Target, a DUF374 domain-containing protein from unclassified Pelagibacteraceae (possibly one domain of it): MLKYLSKNSFFLNIFANLIFFSLWFIKSTSNWKGINEEIVEKELGNKKSIIVLIWHNQLMGSTFSWKFKPKLRPIATSHRDGQLSILVQRKFGLDPLLRKKDNPSFLIRNISKTKSNGDCIYITPDAPHGPKYQINTNIYKLAIKYNMKLAILSFKTNRFFRLKNWDQLKIPLPFSKGVYLWGEQIIDANHFKSEDEFNTEIVKELNTNKKKIESYV

Starting design, a 91-residue minibinder: GNIIGRLITRAKYFIKYFERKIRETKDPRLRQYYRGGLEAAQTILLLLLILAILTKKTKKNKKNKKTTKKKKKLLKIIKIIIIIIIIIIIM

Predicted complex (target, then binder):
């Protein structure tokens, strides 16, 4: 048992480097266009942290768009399930937030610190288990508690491969054309009467943005 | 063969590219990104060198020294990883 934990760490680092190089190659050989970026830049210029939302099956390569000064902090599982993702994200210059099942306050403290530093959070609402295109995380409570507004993101490339998994995750191909489409408005959770009303609107905005990006690629 | 040698040359090119970008870049996040690229290119070069040695050994010595089952299993895994990288690069 202990032997393959050390070998798993060795292979984990190898896999992280391979995934990183593959994504780097995809990024470097492809053309990228950001749409509505000025909306996000204006919000960040007011020294306000935001929560970025994107469906899980669009996430691969989506963070290439984050060139804004504040750090972008994806929420990640702190143990086995997220270790590979954490290593890859750090190589891209992200600063993942760790979620610990046995210490929920650890995530809460780190979100509070992220907000106070003026940094941003990145959430895939339908992860980790789906179903796809449904909210599985209490985003409403998070946004209200920390007074963080939300930005909708969609990401697509013209050449990709889909995995046979629960969300049919899109894997971009090299030598592609990629688009990041930000939603036209920043969403304020405080303008909603209930979590159900908020979740319905967020799903609607994410799906509308996902459909709209089809016209750009 | 020739394909492995060409990939080794490319990996060495990427190592030099990332080393230069690290020296030229002052933004800490971007520098960390280029360090990640350097580590990845070095890992790929190492795997390619191991594959090149093993491929040369297999061709020359059919009455080989005993190779343990564990070493053969590791070599298969490394070959699969390199094939995946080649497919990603070629695609």
């Amino acid at each position: 048992m202990l032997k393959y934990l050390s070998k798993n760490s060795f292979f984990l680092n190898i896999f992280a480097n391979l995934i990183f190089f593959s994504l780097w190659f995809i990024k470097s050989t492809s053309n990228w266009k950001g749409i509505n970026e000025e909306i996000v830049e204006k919000e960040l210029g007011n020294k306000k942290s935001i929560i970025v939302l994107i469906w899980h099956n669009q996430l691969m390569g989506s963070t290439f768009s984050w060139k804004f000064k504040p750090k972008l902090r994806p929420i990640a599982t702190s143990h086995r399930d997220g270790q590979l993702s954490i290593l890859v994200q750090r190589k891209f210059g992200l600063d993942p937030l760790l979620r610990k099942k046995d210490n929920p306050s650890f995530l809460i403290r780190n979100i509070s610190k992220t907000k106070s530093n003026g940094d941003c959070i990145y959430i895939t609402p339908d992860a980790p288990h789906g179903p796809k295109y449904q909210i599985n995380t209490n985003i409403y409570k998070l946004a209200i508690k920390y007074n963080m507004k939300l930005a909708i993101l969609s990401f697509k490339t013209n050449r990709f491969f889909r995995l046979k998994n629960w969300d049919q995750l899109k894997i971009p191909l090299p030598f592609s054309k990629g688009v990041y489409l930000w939603g036209e408005q920043i969403i304020d959770a405080n303008h909603f009467k209930s979590e159900d009303e908020f979740n319905t609107e967020i799903v609607k905005e994410l799906n509308t943005n996902k459909k709209k990006i089809e016209s750009y690629v | 063969g020739n394909i492995i040698g060409r990939l080794i040359t490319r990996a060495k090119y990427f190592i030099k590219y990332f080393e230069r970008k690290i020296r030229e870049t002052k933004d800490p996040r971007l520098r960390q990104y280029y360090r990640g690229g350097l580590e990845a290119a070095q890992t790929i070069l190492l795997l390619l060198l191991i594959l090149a040695i093993l491929t040369k050994k297999t061709k020359k010595n059919k009455k080989n020294k005993k190779t343990t089952k564990k070493k053969k299993k590791l070599l298969k895994i490394i070959k699969i990883i390199i094939i995946i990288i080649i497919i990603i690069i070629i695609m």

The site is a largely hydrophobic, helical surface of the target that includes L18, F20, F21, W24, F25 and F92, with N17, K91 and the loop from F68 to P70 offering polar groups. Three binder helices cover it. The first presents aromatic side chains, the second a mixture of polar and nonpolar ones, and the third a row of isoleucines. All structures and outcomes described here are computed, and none has been measured in an experiment.

Following L74->M and I88->H, the binder is predicted to bind less tightly than the starting design. Both positions are in the third helix, where L74 has no consistent contact and I88 rests against target S22. The variant cannot be placed reliably on the target. A polar histidine may suit this surface less well than isoleucine, but the two substitutions are not tested separately.

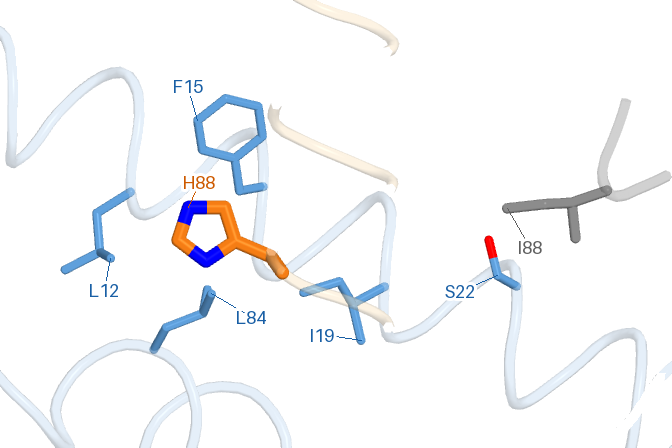
I88->H, overlaid on the earlier pose near target F15, I19 and S22, with the old side chain in gray, the new one in orange and target residues in blue. Here and below, any dashes link polar atoms that lie close in one sampled model; some don't hold up in repeat predictions, and the text doesn't count them.

T43->S, in the second helix, probably makes a worse binder than the starting design, according to the prediction. T43 both hydrogen-bonds to target N17 and lies against it, whereas the serine variant has no well-defined pose. Serine keeps the hydroxyl but lacks the methyl group, which suggests that the shape of threonine matters as well as its hydrogen bond.

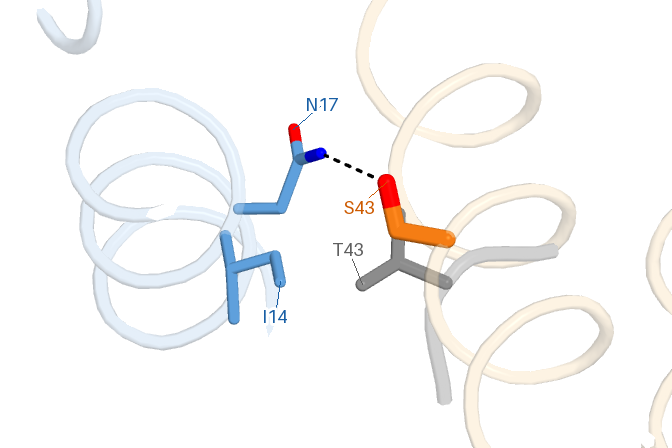
T43->S beside target I14 and N17.

In the variant with Y33->V and I89->L, the predicted interaction is greatly strengthened. Y33, in the second helix, contacts target F20, W24 and F92 and hydrogen-bonds to W24, while valine keeps only F20 and F92. In the third helix, I89 touches target F21 and F25, but leucine makes no consistent contact. Elsewhere, binder F18 gains target F21, and binder I44 and L47 reach target L18 as I85 loses it. A smaller residue at 33 may let the helices settle more closely, although either substitution could contribute. Both are carried forward in what is now the best design so far.

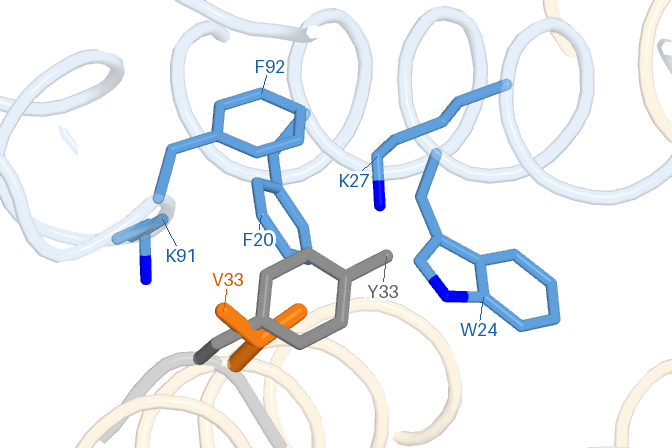
Y33->V among target F20, W24 and F92.

Following V33->L and I81->Y, the binder is expected to bind far less tightly than the best design so far. V33 sits against target F20 and F92, and I81, in the third helix, only grazes target L18. Both replacements are larger and the variant has no reliable pose, so crowding at either position is a possible cause.

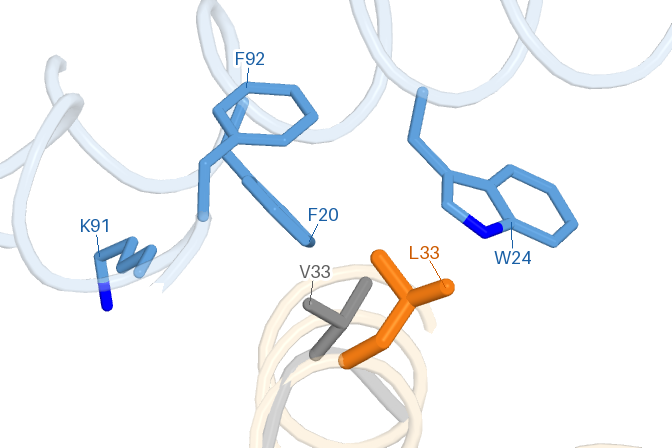
V33->L near target F20, W24 and F92.

R29->V is predicted to make a much worse binder. From the second helix, R29 hydrogen-bonds to the backbone of target F68 and K69. The valine side chain is short and cannot donate hydrogen bonds, and the model finds no dependable placement for this variant. As the only substitution, it points to arginine as an anchor on the target loop.

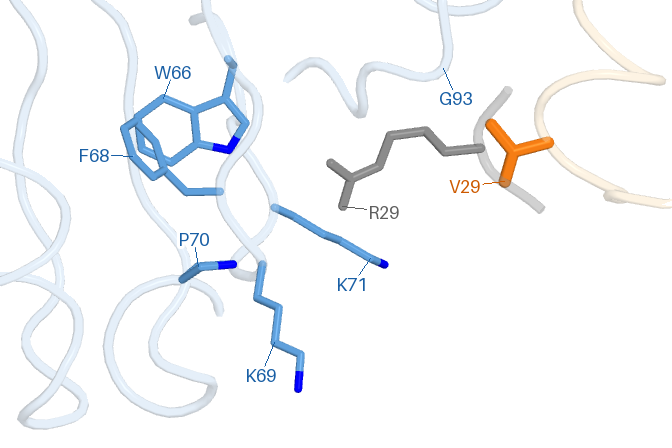
R29->V beside the target loop containing F68, K69 and P70.

In the variant with L47->R and I88->T, the computed interaction is greatly weakened. L47, in the second helix, contacts target L18, and I88 contacts target F21 and S22. The new pose is uncertain. Arginine brings a charge to a nonpolar contact and threonine offers less hydrophobic surface, and either could account for the loss.

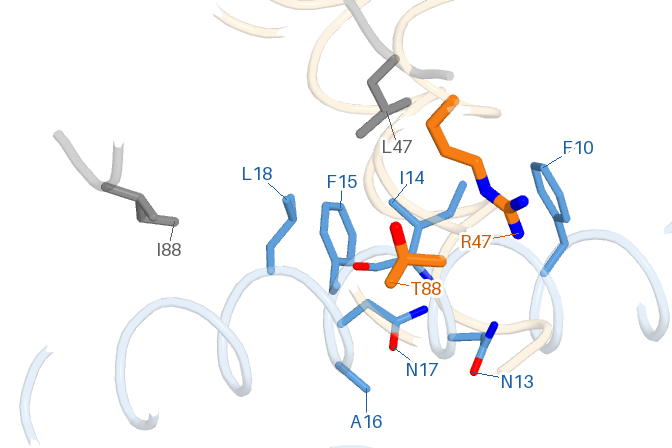
I88->T and L47->R, overlaid on the earlier pose, with target I14, N17 and L18.

Following Y17->L and I44->R, the binder is predicted to bind far less tightly. Y17, in the first helix, lies against target W24, and I44, in the second, against target L18 and F21. No trustworthy pose emerges. Burying arginine between hydrophobic residues is likely to be costly, though the loss of the aromatic ring at 17 may also matter.

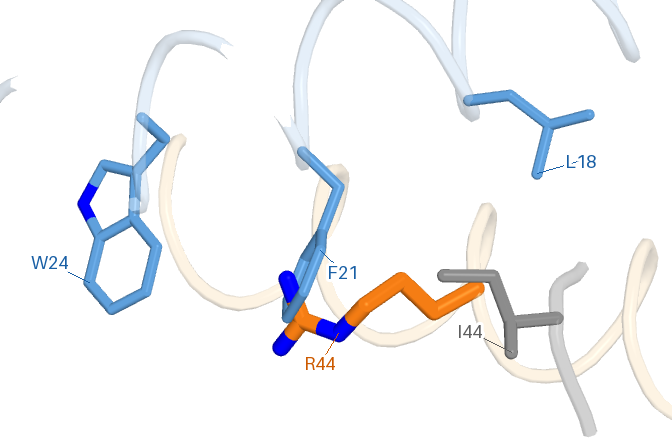
I44->R, overlaid on the earlier pose, near target L18, F21 and W24.

Y17->F with R29->Q gives what is expected to be a much worse binder. Phenylalanine retains the contact with target W24, but glutamine loses the hydrogen bonds to the backbone of target F68 and K69 and merely brushes target F92. Binder Q32 also loses its hydrogen bond to the backbone of target R90, while binder I85 regains target L18. Together with R29->V, this suggests that the loop needs the reach and charge of arginine, although an effect of Y17->F cannot be excluded.

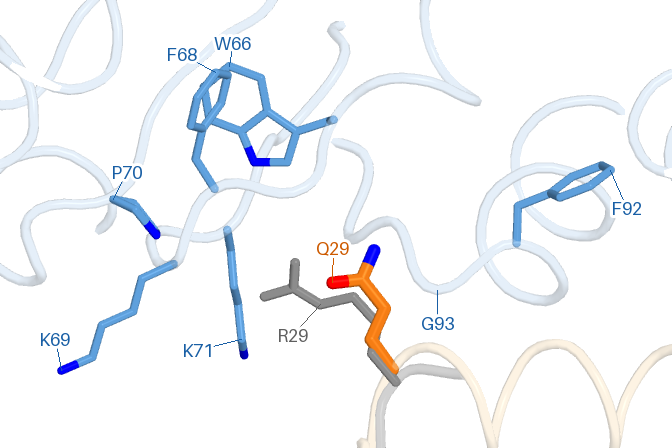
R29->Q near target F68, K69 and F92.

In the variant with F14->N and F18->W, the modelled interaction is much weaker. These first-helix phenylalanines both contact target F21 and W24, and F14 also reaches target F25. The variant cannot be positioned with confidence. Asparagine removes a ring from this aromatic cluster and tryptophan enlarges another, so lost contact and crowding are both plausible.

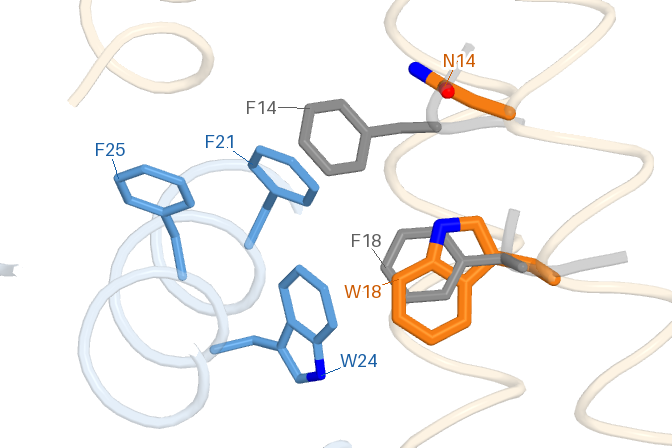
F18->W and F14->N facing target F21, W24 and F25.

Following V33->Y and L75->A, the binder is predicted to bind far less tightly. The restored tyrosine keeps target F20 and F92, adds target W24 and K27, and hydrogen-bonds to W24, but binder F18 loses target F21. Position 75, in the third helix, has no consistent contact as leucine or alanine. The result supports a small residue at 33 and shows that extra contacts at one position need not improve the whole interface, though L75->A could act through the binder's own fold.

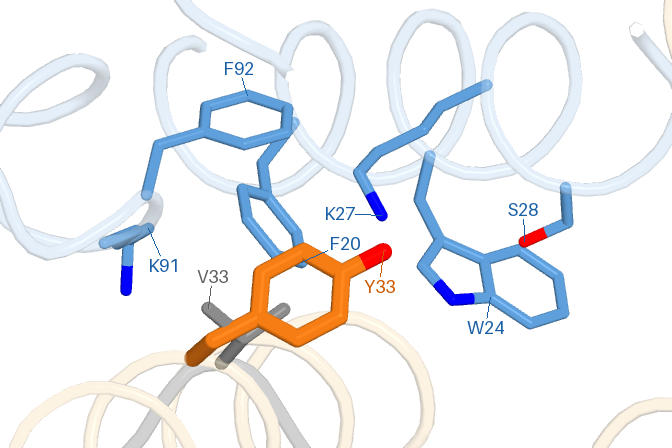
V33->Y among target F20, W24, K27 and F92.

F18->W with I44->F probably makes a much worse binder, as computed. Binder F18 and I44 share target F21, with F18 also touching target W24 and I44 target L18. The variant yields no clear pose. Both replacements remain hydrophobic, so excess bulk around target F21 is a reasonable inference, without singling out either one.

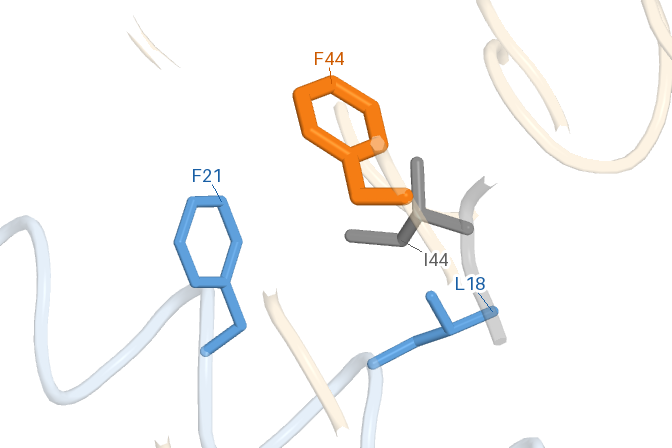
I44->F beside target L18 and F21.

In the I77->Y variant, the predicted interaction is essentially preserved. Neither side chain at this third-helix position makes consistent contact with the target, which may explain why a large ring is tolerated. The substitution is not carried forward.

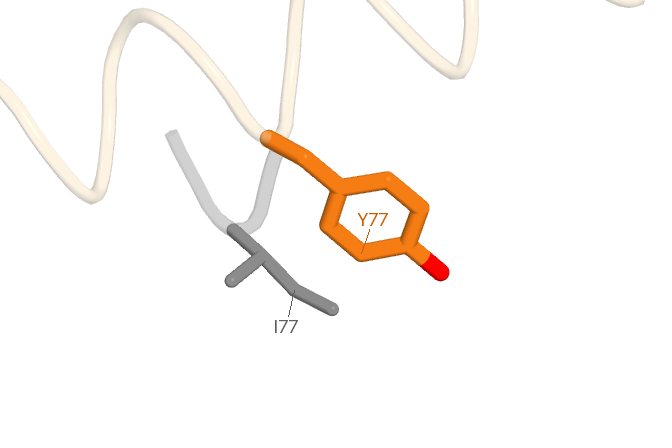
I77->Y, with the old binder overlaid on the new pose and no target residue near enough to draw.

Following E39->K, the binder is expected to bind far less tightly. E39, in the second helix, forms a salt bridge with target K91, and the lysine variant has no reliable placement. Reversing the charge presumably turns an attraction into a repulsion.

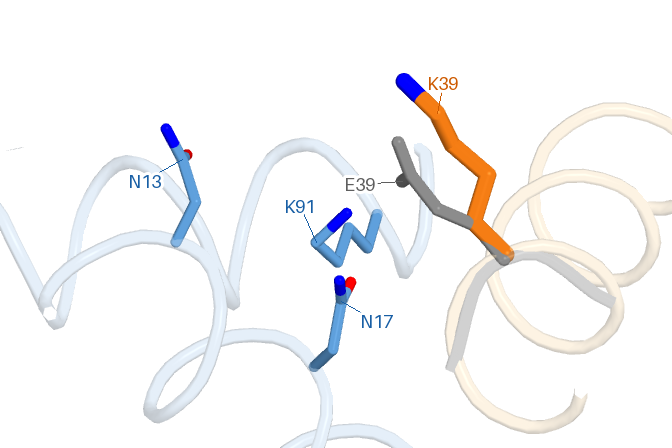
E39->K near target N13, N17 and K91.

F18->L with M91->Y is predicted to give a much worse binder. Leucine keeps target W24 but loses target F21. At the binder's C-terminus, M91 rests on target F25 and P174, whereas tyrosine only skims these and target F175. Binder V33 and Y34 gain target W24, but binder Y17 loses it, and binder I44 loses target L18. The hydrophobic contacts appear to shift to a poorer fit, for which either substitution may be responsible.

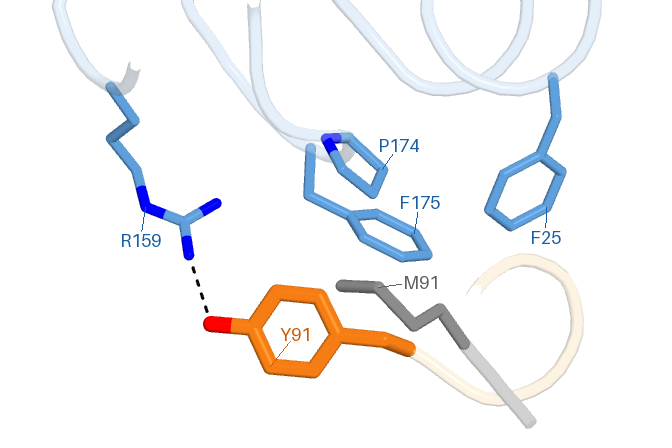
M91->Y near target F25, P174 and F175.

In the F14->D variant, the computed interaction is greatly weakened. F14 contacts target F21, W24 and F25, and with aspartate the pose is unresolved. A small, charged side chain is poorly suited to these rings. This single substitution agrees with the variant containing F14->N and suggests that position 14 needs a large nonpolar residue.

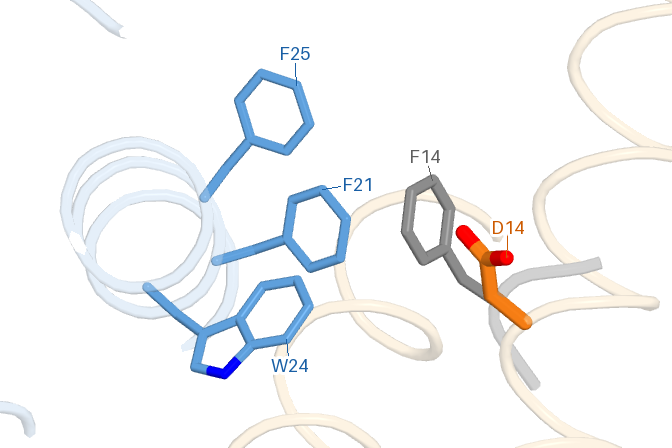
F14->D, overlaid on the earlier pose, facing target F21, W24 and F25.

Following G36->N, the binder is predicted to bind more tightly. G36, in the second helix, makes only glancing contact with target N17 and F20. Asparagine lies against target F20 and K91 and hydrogen-bonds to the K91 backbone. Binder E39 gains a hydrogen bond to target N13 and a contact with target N17, while binder Q32 loses its bond to the backbone of target R90. The new side chain appears to fill the space left by glycine while supplying a polar partner, and it is carried forward.

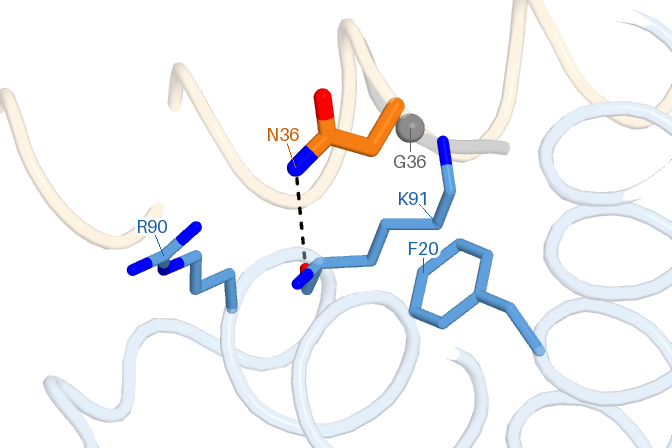
G36->N beside target F20, R90 and K91.

The best design overall combines Y33->V, G36->N and I89->L. Its interface is modelled with confidence, and it is predicted to bind far better than the starting design.

Final design: GNIIGRLITRAKYFIKYFERKIRETKDPRLRQVYRNGLEAAQTILLLLLILAILTKKTKKNKKNKKTTKKKKKLLKIIKIIIIIIIIILIM

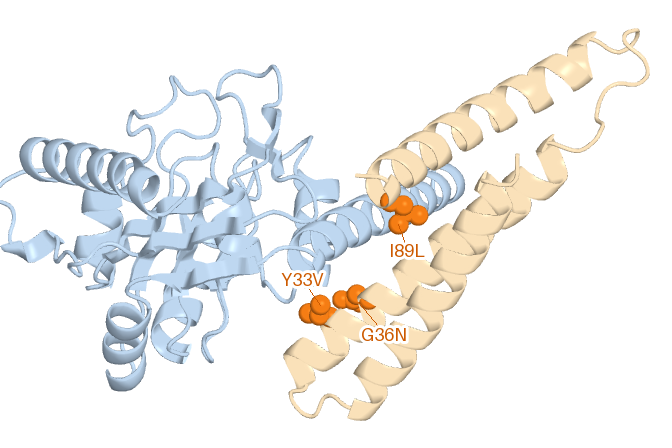
The final complex, with the target in pale blue, the binder in pale orange and the side chains that differ from the start as orange spheres.

The predictions favor a closely fitted hydrophobic core with polar anchors around it. In the binder, F14, Y17 and F18 supply rings for the target cluster of F21, W24 and F25, and a compact valine at 33 suits target F20 and F92. Aliphatic residues at binder positions 44, 47, 81, 85, 88 and 89 cover target F15, L18, F21 and S22, with M91 reaching target L173 and P174. The favored anchors are arginine at 29 for the backbone of target F68 and K69, asparagine at 36 for the backbone of target K91, glutamate at 39 for the charge of that lysine, and threonine at 43 for target N17.

Single substitutions argue against valine at binder position 29, serine at 43, a positive charge at 39 and a negative charge at 14. Less directly, paired substitutions argue against more bulk at 18, 33 and 44, and against polar or charged residues at 44, 47 and 88.